The binder covers a largely helical surface of a Mor transcription activator domain-containing protein from Bacillota. Nonpolar side chains mix there with charged ones, and neighboring loops add a tryptophan and a tyrosine. The binder is a nanobody (VHH), numbered sequentially along its chain rather than by an antibody scheme. All structures and binding effects described here are computed, not measured.

Target sequence: MKYSKADKVLPIEIVEIIQQYIDGEYLYIPRKVGKEKSWGEKSGTRNMLDVRNKDIYSKYLKGATIMELSSEFYLSDKSIRRIICEQKKKCSNST

Starting nanobody: QVQLVESGGGLVQAGGSLRLSCAASGYTSSIIVMGWFRQAPGKEREGVAAMPLSGDSTLYADSVKGRFTISRDKGKNTVYLQMDSLKPEDTATYYCAALLRRRGGFEHLQWGQGTQVTVSS

Backbone model:
């Protein structure tokens, strides 16, 4: 196939776009954790969801039940549990 | 249905201040987060500030932290962006956005039409 190391990770179309700016050199691509704090995301939905999820987690830490959070945010119990777990992992991974 | 109307944009000298307002109407009980985004010509839209309507977890872009303040009226679905120490690079169309409670398996983000802010040197 036609992938080098970048080709094995990215679609060829993206590699060709990158090559318009840098070619035959090393390029550092920051981890998504930096992108999670970035307000430059195209849709904007991810940033707003991050604020929602932090609010859910904050309320959970203050004693809100899964059922109360599910009712308040119109999310399933499963979704609330997944969000809490992801927020815990963010805090753990950031240390 | 939720509708968002921005106001307060305009032309201001560098170092000046503006206060943007965003009034939400319609099915406003569905709103859980409100925020401000901006887009300069030739650039991607970027987040500026956001806050939940039921909590205190505000978020600011690094480029505006300490100069811009998001706030809201208690008991109303109106949010404000106080913009102080404005710079020419703050020139953009500013959009209000509202994140609604999930419905039909989708998260829904509602946008306003935008208000122009121009900062002259």
């Amino acid at each position: 196939m036609k992938y080098s190391k970048a080709d094995k990770v990215l679609p060829i179309e993206i590699v060709e776009i990158i090559q318009q700016y840098i070619d035959g050199e090393y390029l550092y691509i920051p981890r998504k954790v930096g992108k999670e704090k970035s307000w430059g995301e195209k849709s904007g939905t991810r940033n707003m969801l991050d604020v929602r999820n932090k609010d859910i987690y904050s309320k959970y830490l203050k004693g809100a039940t899964i059922m109360e959070l599910s009712s308040e945010f119109y999310l399933s119990d499963k979704s609330i549990r997944r969000i809490i777990c992801e927020q815990k992992k963010k805090c753990s991974n950031s240390t | 249905q939720v509708q968002l109307v921005e106001s307060g944009g305009g032309l201001v000298q560098a170092g000046g201040s503006l206060r943007l307002s965003c009034a939400a109407s319609g099915y406003t009980s569905s709103i859980i987060v409100m925020g401000w985004f901006r887009q300069a010509p030739g650039k991607e839209r970027e987040g500026v500030a956001a806050m939940p309507l039921s909590g205190d977890s505000t978020l600011y872009a690094d480029s505006v932290k300490g100069r811009f303040t998001i706030s809201r009226d208690k008991g109303k679905n109106t949010v404000y962006l106080q913009m102080d120490s404005l710079k020419p690079e703050d020139t953009a169309t500013y959009y209000c956005a509202a994140l609604l409670r999930r419905r039909g398996g989708f998260e829904h983000l509602q946008w306003g039409q935008g208000t122009q802010v121009t900062v002259s040197s």

At the start, the nanobody's CDR1 loop lies against target M48, V51 and R52. CDR2 spans target W39 to K59, CDR3 reaches from the helix to target E72 through L75, and the framework meets the region around target W39. Each variant is made from, and compared with, the running best, which begins as this design.

## Variant 1: A50I

Binder A50, in CDR2, rests against target W39. What happens to predicted binding in the A50I variant?

Result: It likely goes up. The pose shifts, and I50 meets target N47, M48 and V51, perhaps burying more nonpolar surface. Binder R103 gains contact with target Y74, while binder R102 leaves target L75. A50I is carried forward.

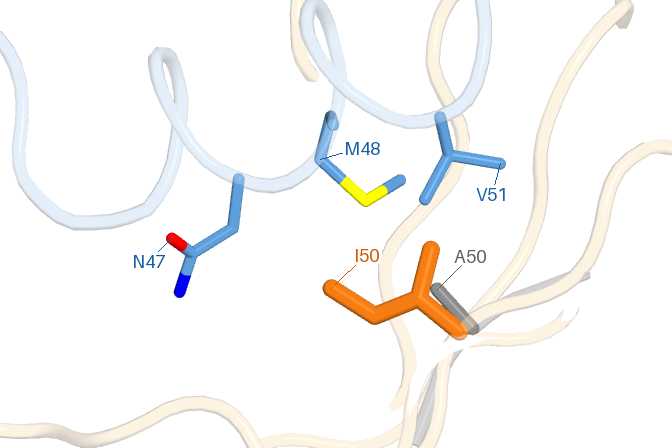
A50I beside target N47, M48 and V51, with the old binder laid onto the new pose, the old side chain gray, the new one orange and target residues blue. Only one of the repeated predictions is pictured each time, with dashes for its possible hydrogen bonds; the discussion ignores those that don't recur across predictions.

## Variant 2: F106L

Binder F106, in CDR3, only grazes target P11. What does F106L do to modelled binding?

Result: Nothing notable; predicted binding holds steady. L106 has no consistent target contact, suggesting that the ring contributes little. The mutation is not kept.

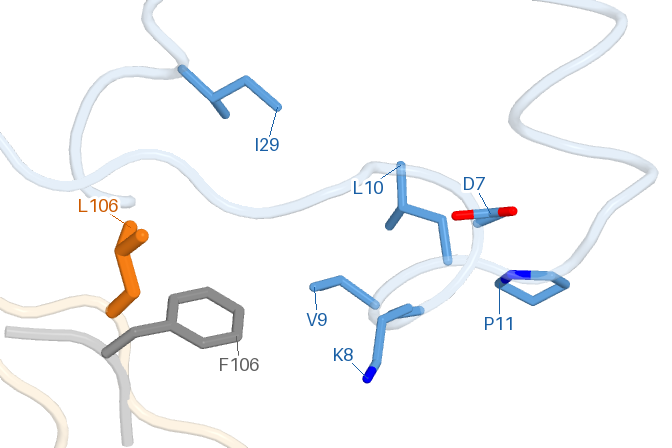
F106L with target D7, K8, V9, L10, P11 and I29.

## Variant 3: I50A and R102Y

Binder I50 contacts target N47, M48 and V51, while R102, in CDR3, brushes target Y74. Does the variant with I50A and R102Y represent a predicted improvement in binding?

Result: Yes, a computed improvement. A50 returns to target W39. Binder G47 and T58 gain backbone hydrogen bonds to target G40 and K54, respectively, and binder S57 meets target D55. Contacts from binder P52, L99 and L109 to target V51, R52 and T45, respectively, disappear.

Both mutations are kept. Because I50A restores the original residue, R102Y alone separates this running best from the start and accounts for its advantage over it. Y102 still only brushes target Y74, so its effect may be indirect, through the shape of CDR3.

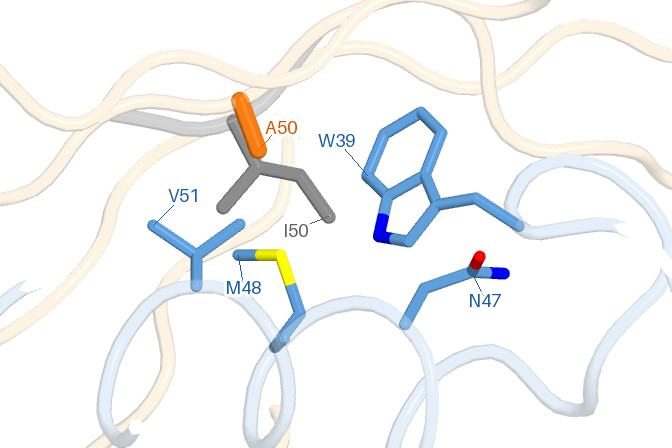
I50A with target W39, N47, M48 and V51.

## Variant 4: R101L

Binder R101, in CDR3, hydrogen-bonds to the backbone of target E72 and lies against F73 and Y74. In which direction, if any, does R101L move predicted binding?

Result: Downward: modelled binding deteriorates. L101 keeps both aromatic contacts, but its side chain cannot donate a hydrogen bond, a likely reason for the decline. Binder E107 also loses target L49, while binder P52 regains target V51. R101 stays.

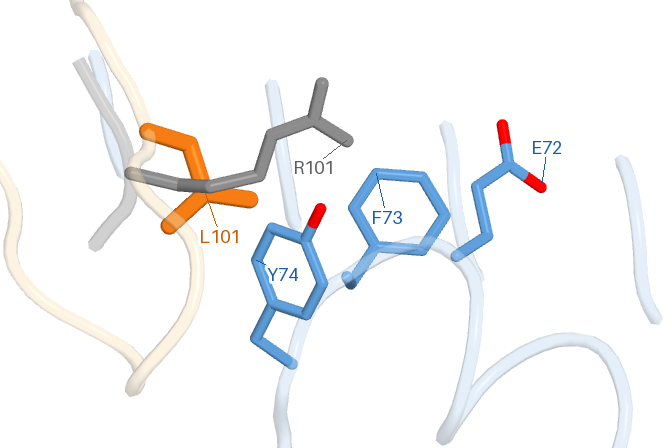
R101L with target E72, F73 and Y74.

## Variant 5: I32Y

Binder I32, in CDR1, sits against target R52. Is the I32Y variant expected to lose affinity for the target?

Result: Yes, much predicted affinity is lost. Y32 still touches target R52 and adds F73, so the contacts do not explain the loss. The larger ring with its polar tip may fit this space poorly. I32 stays.

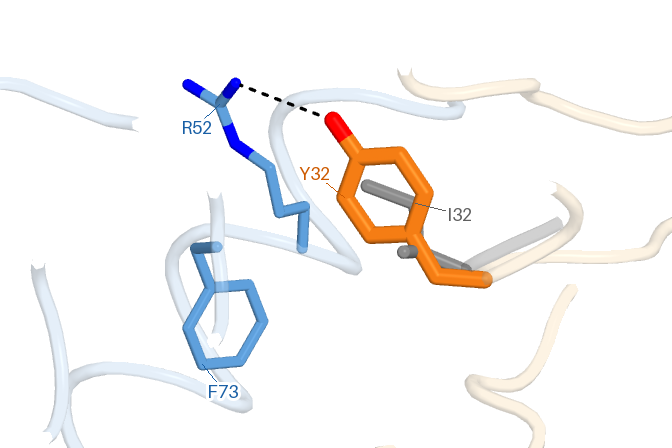
I32Y with target R52 and F73.

## Variant 6: A97S

Binder A97, at the base of CDR3, makes only glancing contact with target M48. What happens to predicted binding in the A97S variant?

Result: It likely goes down sharply. S97 touches target M48 just as lightly. Binder G47 loses its backbone hydrogen bond with target G40, although binder L109 reaches target T45 and binder W111 reaches target G44. A hydroxyl here may disturb the packing that supports the loop. A97 stays.

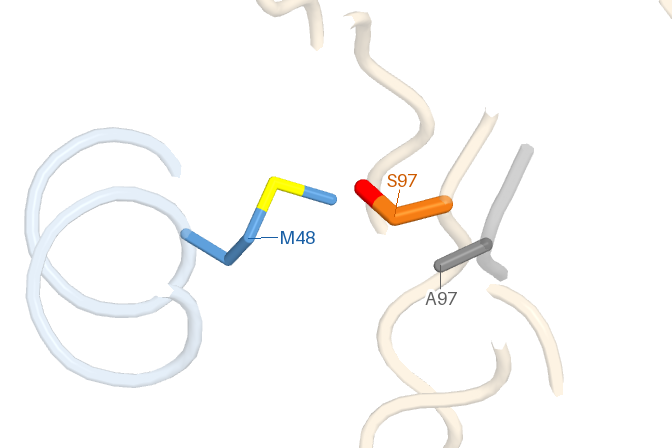
A97S with target M48.

## Variant 7: R103K and F106L

In CDR3, binder R103 leans on target Y74, while F106 has no lasting target contact. What do R103K and F106L together do to modelled binding?

Result: They greatly weaken it in the prediction. K103 still meets target Y74 and L106 remains unengaged, so the contacts offer no explanation. F106L makes little difference in variant 2, which hints that arginine's flat guanidinium group suits the tyrosine ring better than lysine's amine. However, that background differs, and R103K is not tested alone. Neither mutation is kept.

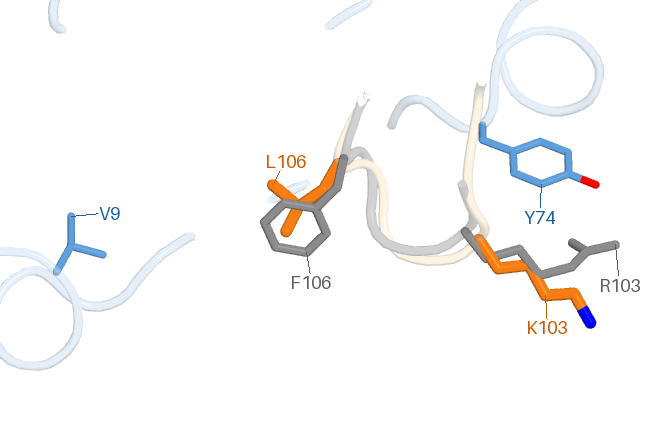
R103K and F106L with target V9 and Y74.

## Variant 8: L99R and F106A

Binder L99, in CDR3, rests on target M48, and binder F106 has no regular partner. Does the variant with L99R and F106A represent a predicted improvement in binding?

Result: No, a large computed regression, with no reliable placement of the binder. A charge beside nonpolar target M48 could be costly, but its effect cannot be separated from that of F106A. The running best is unchanged.

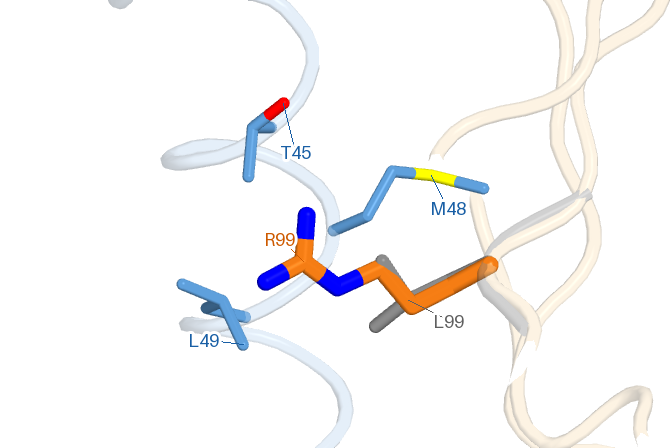
L99R with target T45, M48 and L49, the variant laid onto the earlier design's pose.

## Variant 9: M51F and S54H

In CDR2, binder M51 grazes target V51, and binder S54 hydrogen-bonds to target K59. Which way, if at all, do M51F and S54H move predicted binding?

Result: Downward: expected binding deteriorates greatly. F51 still only grazes target V51, H54 makes a backbone hydrogen bond to target K59, and binder P52 gains contact with target V51. Either ring might strain CDR2, but the contacts identify no clear cause. Both mutations are dropped.

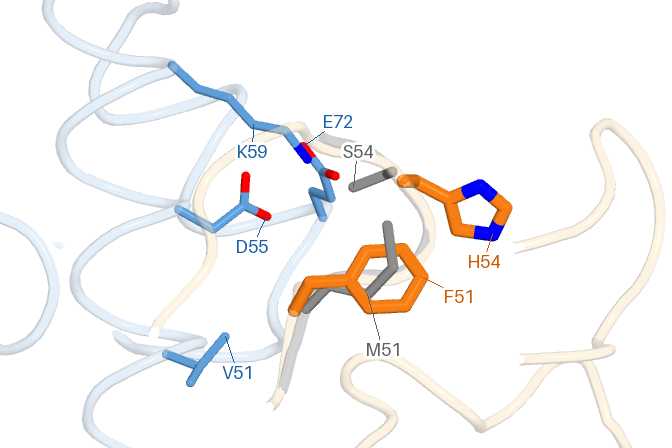
S54H and M51F with target V51, D55, K59 and E72.

## Variant 10: Y102E

Binder Y102, in CDR3, lightly touches target Y74. Is the Y102E variant expected to lose affinity?

Result: Yes, predicted affinity falls steeply. E102 finds no stable target contact. Farther away, binder G47 loses its hydrogen bond with target G40, binder A50 leaves target W39, and binder L59 leaves target D50, while binder L109 gains target T45. These scattered changes suggest that position 102 influences how the whole nanobody sits. Y102 stays.

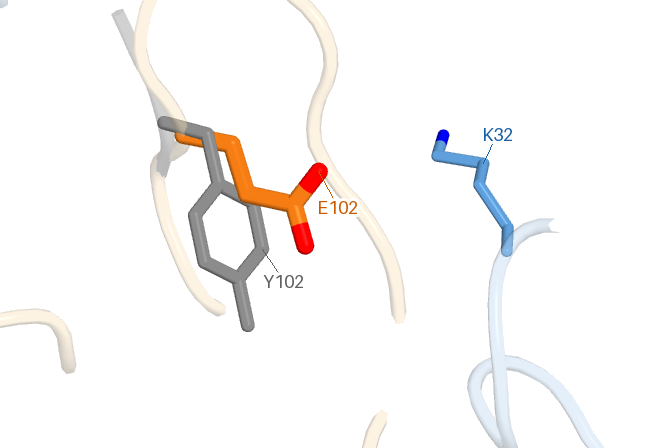
Y102E with target K32, the old binder laid onto the new pose.

## Variant 11: Y102D

The running best still has Y102 brushing target Y74. What happens to predicted binding in the Y102D variant?

Result: It likely drops a long way, and no dependable pose emerges. Both acidic replacements fare badly, so negative charge, loss of the ring, or both may disfavor the loop shape that fits the target. Y102 stays.

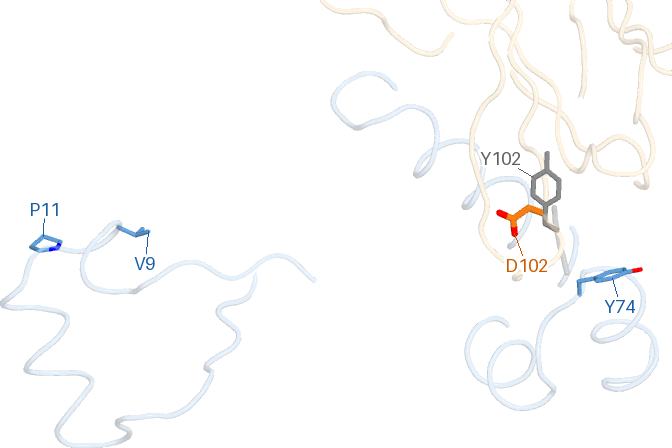
Y102D with target V9, P11 and Y74.

## Variant 12: S54V and E107L

Binder S54 hydrogen-bonds to target K59. Binder E107, in CDR3, contacts target L49 and forms a salt bridge with target R52. What do S54V and E107L do to modelled binding?

Result: They severely weaken predicted binding and leave the pose uncertain. Neither new side chain can form hydrogen bonds, which may deprive the two basic target residues of partners. The share of each mutation is unknown, and neither is kept.

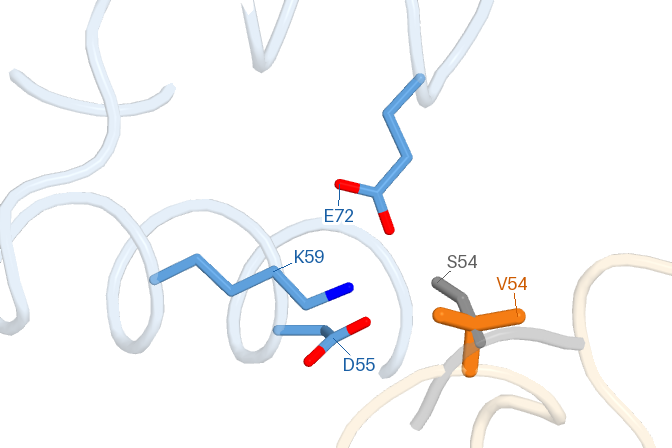
S54V with target D55, K59 and E72.

## Variant 13: E107Y

Binder E107 lies against target L49 and pairs its charge with target R52. Does the E107Y variant represent a predicted improvement in binding?

Result: Yes, modelled binding improves. Y107 presses against target L49 and R52, and hydrogen-bonds to both R52 and the backbone of target F73. Binder I32 gains contact with target F73 as binder R101 loses it. Tyrosine's broad ring and polar tip together appear to outweigh the lost salt bridge. E107Y joins R102Y in the running best.

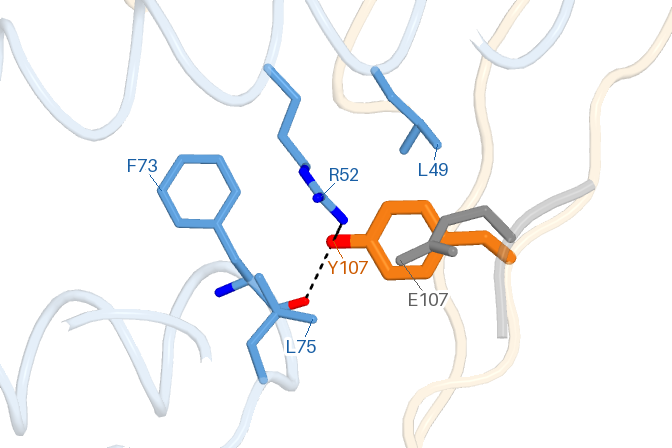
E107Y with target L49, R52, F73 and L75.

## Variant 14: F106L

In the new running best, binder F106 again lacks a consistent target contact. In which direction, if any, does F106L move predicted binding now?

Result: No directional change is computed. L106 is likewise unengaged, which probably explains why the swap is tolerated here, as in variant 2. F106 stays.

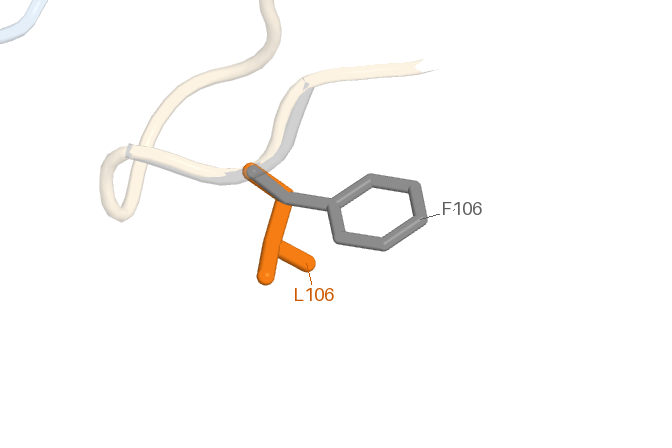
F106L, with no target residue near enough to draw.

## Variant 15: G55I

Binder G55, in CDR2, just reaches target D55. Is the G55I variant expected to lose affinity?

Result: No, predicted affinity is preserved. I55 skims target D55, S58 and K62. Binder P52 gains contact with target V51, and binder S54 adds a hydrogen bond to target D55, without a clear net benefit. This polar edge probably offers isoleucine little to bury. G55 stays.

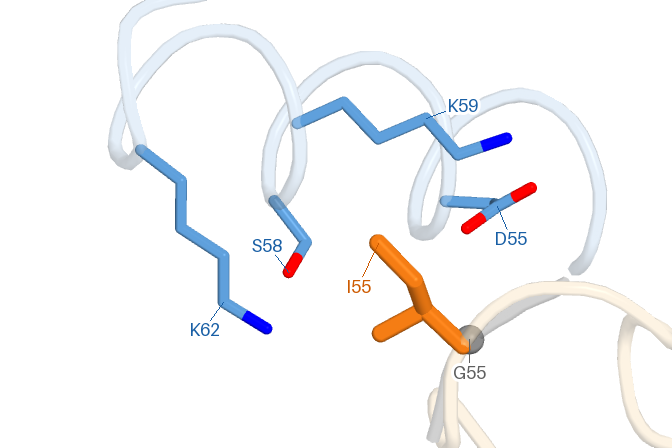
G55I with target D55, S58, K59 and K62.

## Variant 16: L109Y

Binder L109, in CDR3, fits against target G44 and M48. What happens to predicted binding in the L109Y variant?

Result: It likely goes down substantially. Y109 contacts target T45 and M48 and hydrogen-bonds to the T45 backbone. It no longer rests on target G44, and binder L99 loses target L49. The larger side chain may disrupt close packing that is worth more than the added bond. L109 stays.

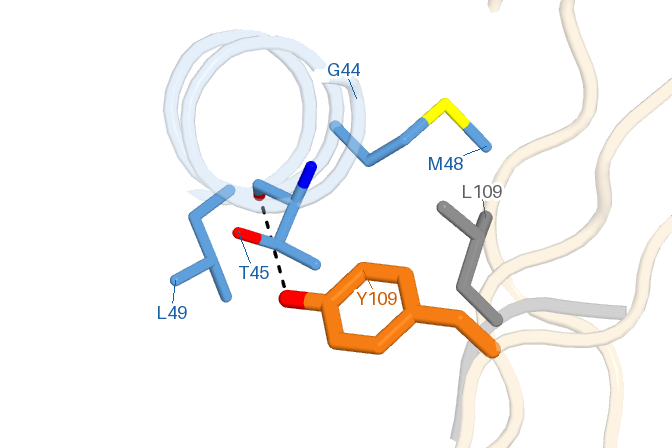
L109Y with target G44, T45, M48 and L49.

## Variant 17: S54N

Binder S54 makes both backbone and side-chain hydrogen bonds with target K59. What does S54N do to modelled binding?

Result: Nothing notable; expected binding holds steady. N54 retains the backbone bond with target K59 and hydrogen-bonds to target E72, apparently trading one polar interaction for another. S54 stays.

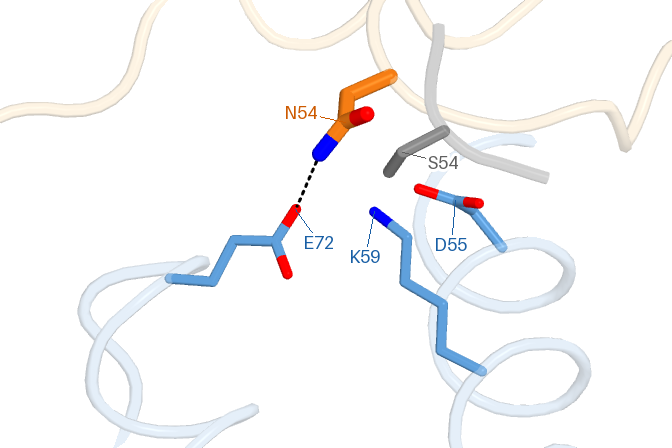
S54N with target D55, K59 and E72.

## Which design comes out best?

Variant 13 is best overall, differing from the start by R102Y and E107Y. Its predicted binding is far better than the starting design's, and its interface is modelled with confidence.

Final nanobody: QVQLVESGGGLVQAGGSLRLSCAASGYTSSIIVMGWFRQAPGKEREGVAAMPLSGDSTLYADSVKGRFTISRDKGKNTVYLQMDSLKPEDTATYYCAALLRYRGGFYHLQWGQGTQVTVSS

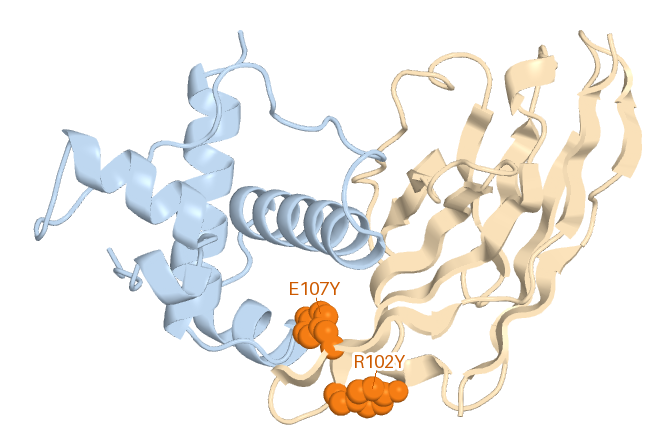
The whole final complex, with the target pale blue, the binder pale orange and the side chains changed by R102Y and E107Y as orange spheres.

## What does this target want from a binder?

The predictions favor nonpolar cover over the target helix around M48, supplied by binder V33, F37, L99 and L109. Binder A50 and L59 meet target W39, and binder I32 meets target R52 and F73. Backbone hydrogen bonds from binder G47 and T58 and a salt bridge from binder D56 to target K62 extend the interface. Several of these positions are never mutated, so their importance is inferred from contacts alone.

In CDR3, the predictions favor tyrosine at 107, where it combines packing with hydrogen bonds around target R52, and tyrosine at 102, despite its slight direct contact. They also support keeping R101 for its bond to the target E72 backbone and, less certainly, R103 beside target Y74. Binder position 54 accepts small polar serine or asparagine, while F106L and G55I bring no clear change.

The predictions argue against acidic residues at binder position 102, tyrosine at 32 or 109, serine at 97 and leucine at 101. Charge at 99, rings at 51 and 54, and purely aliphatic side chains at 54 and 107 also look risky, though that evidence comes only from paired mutations.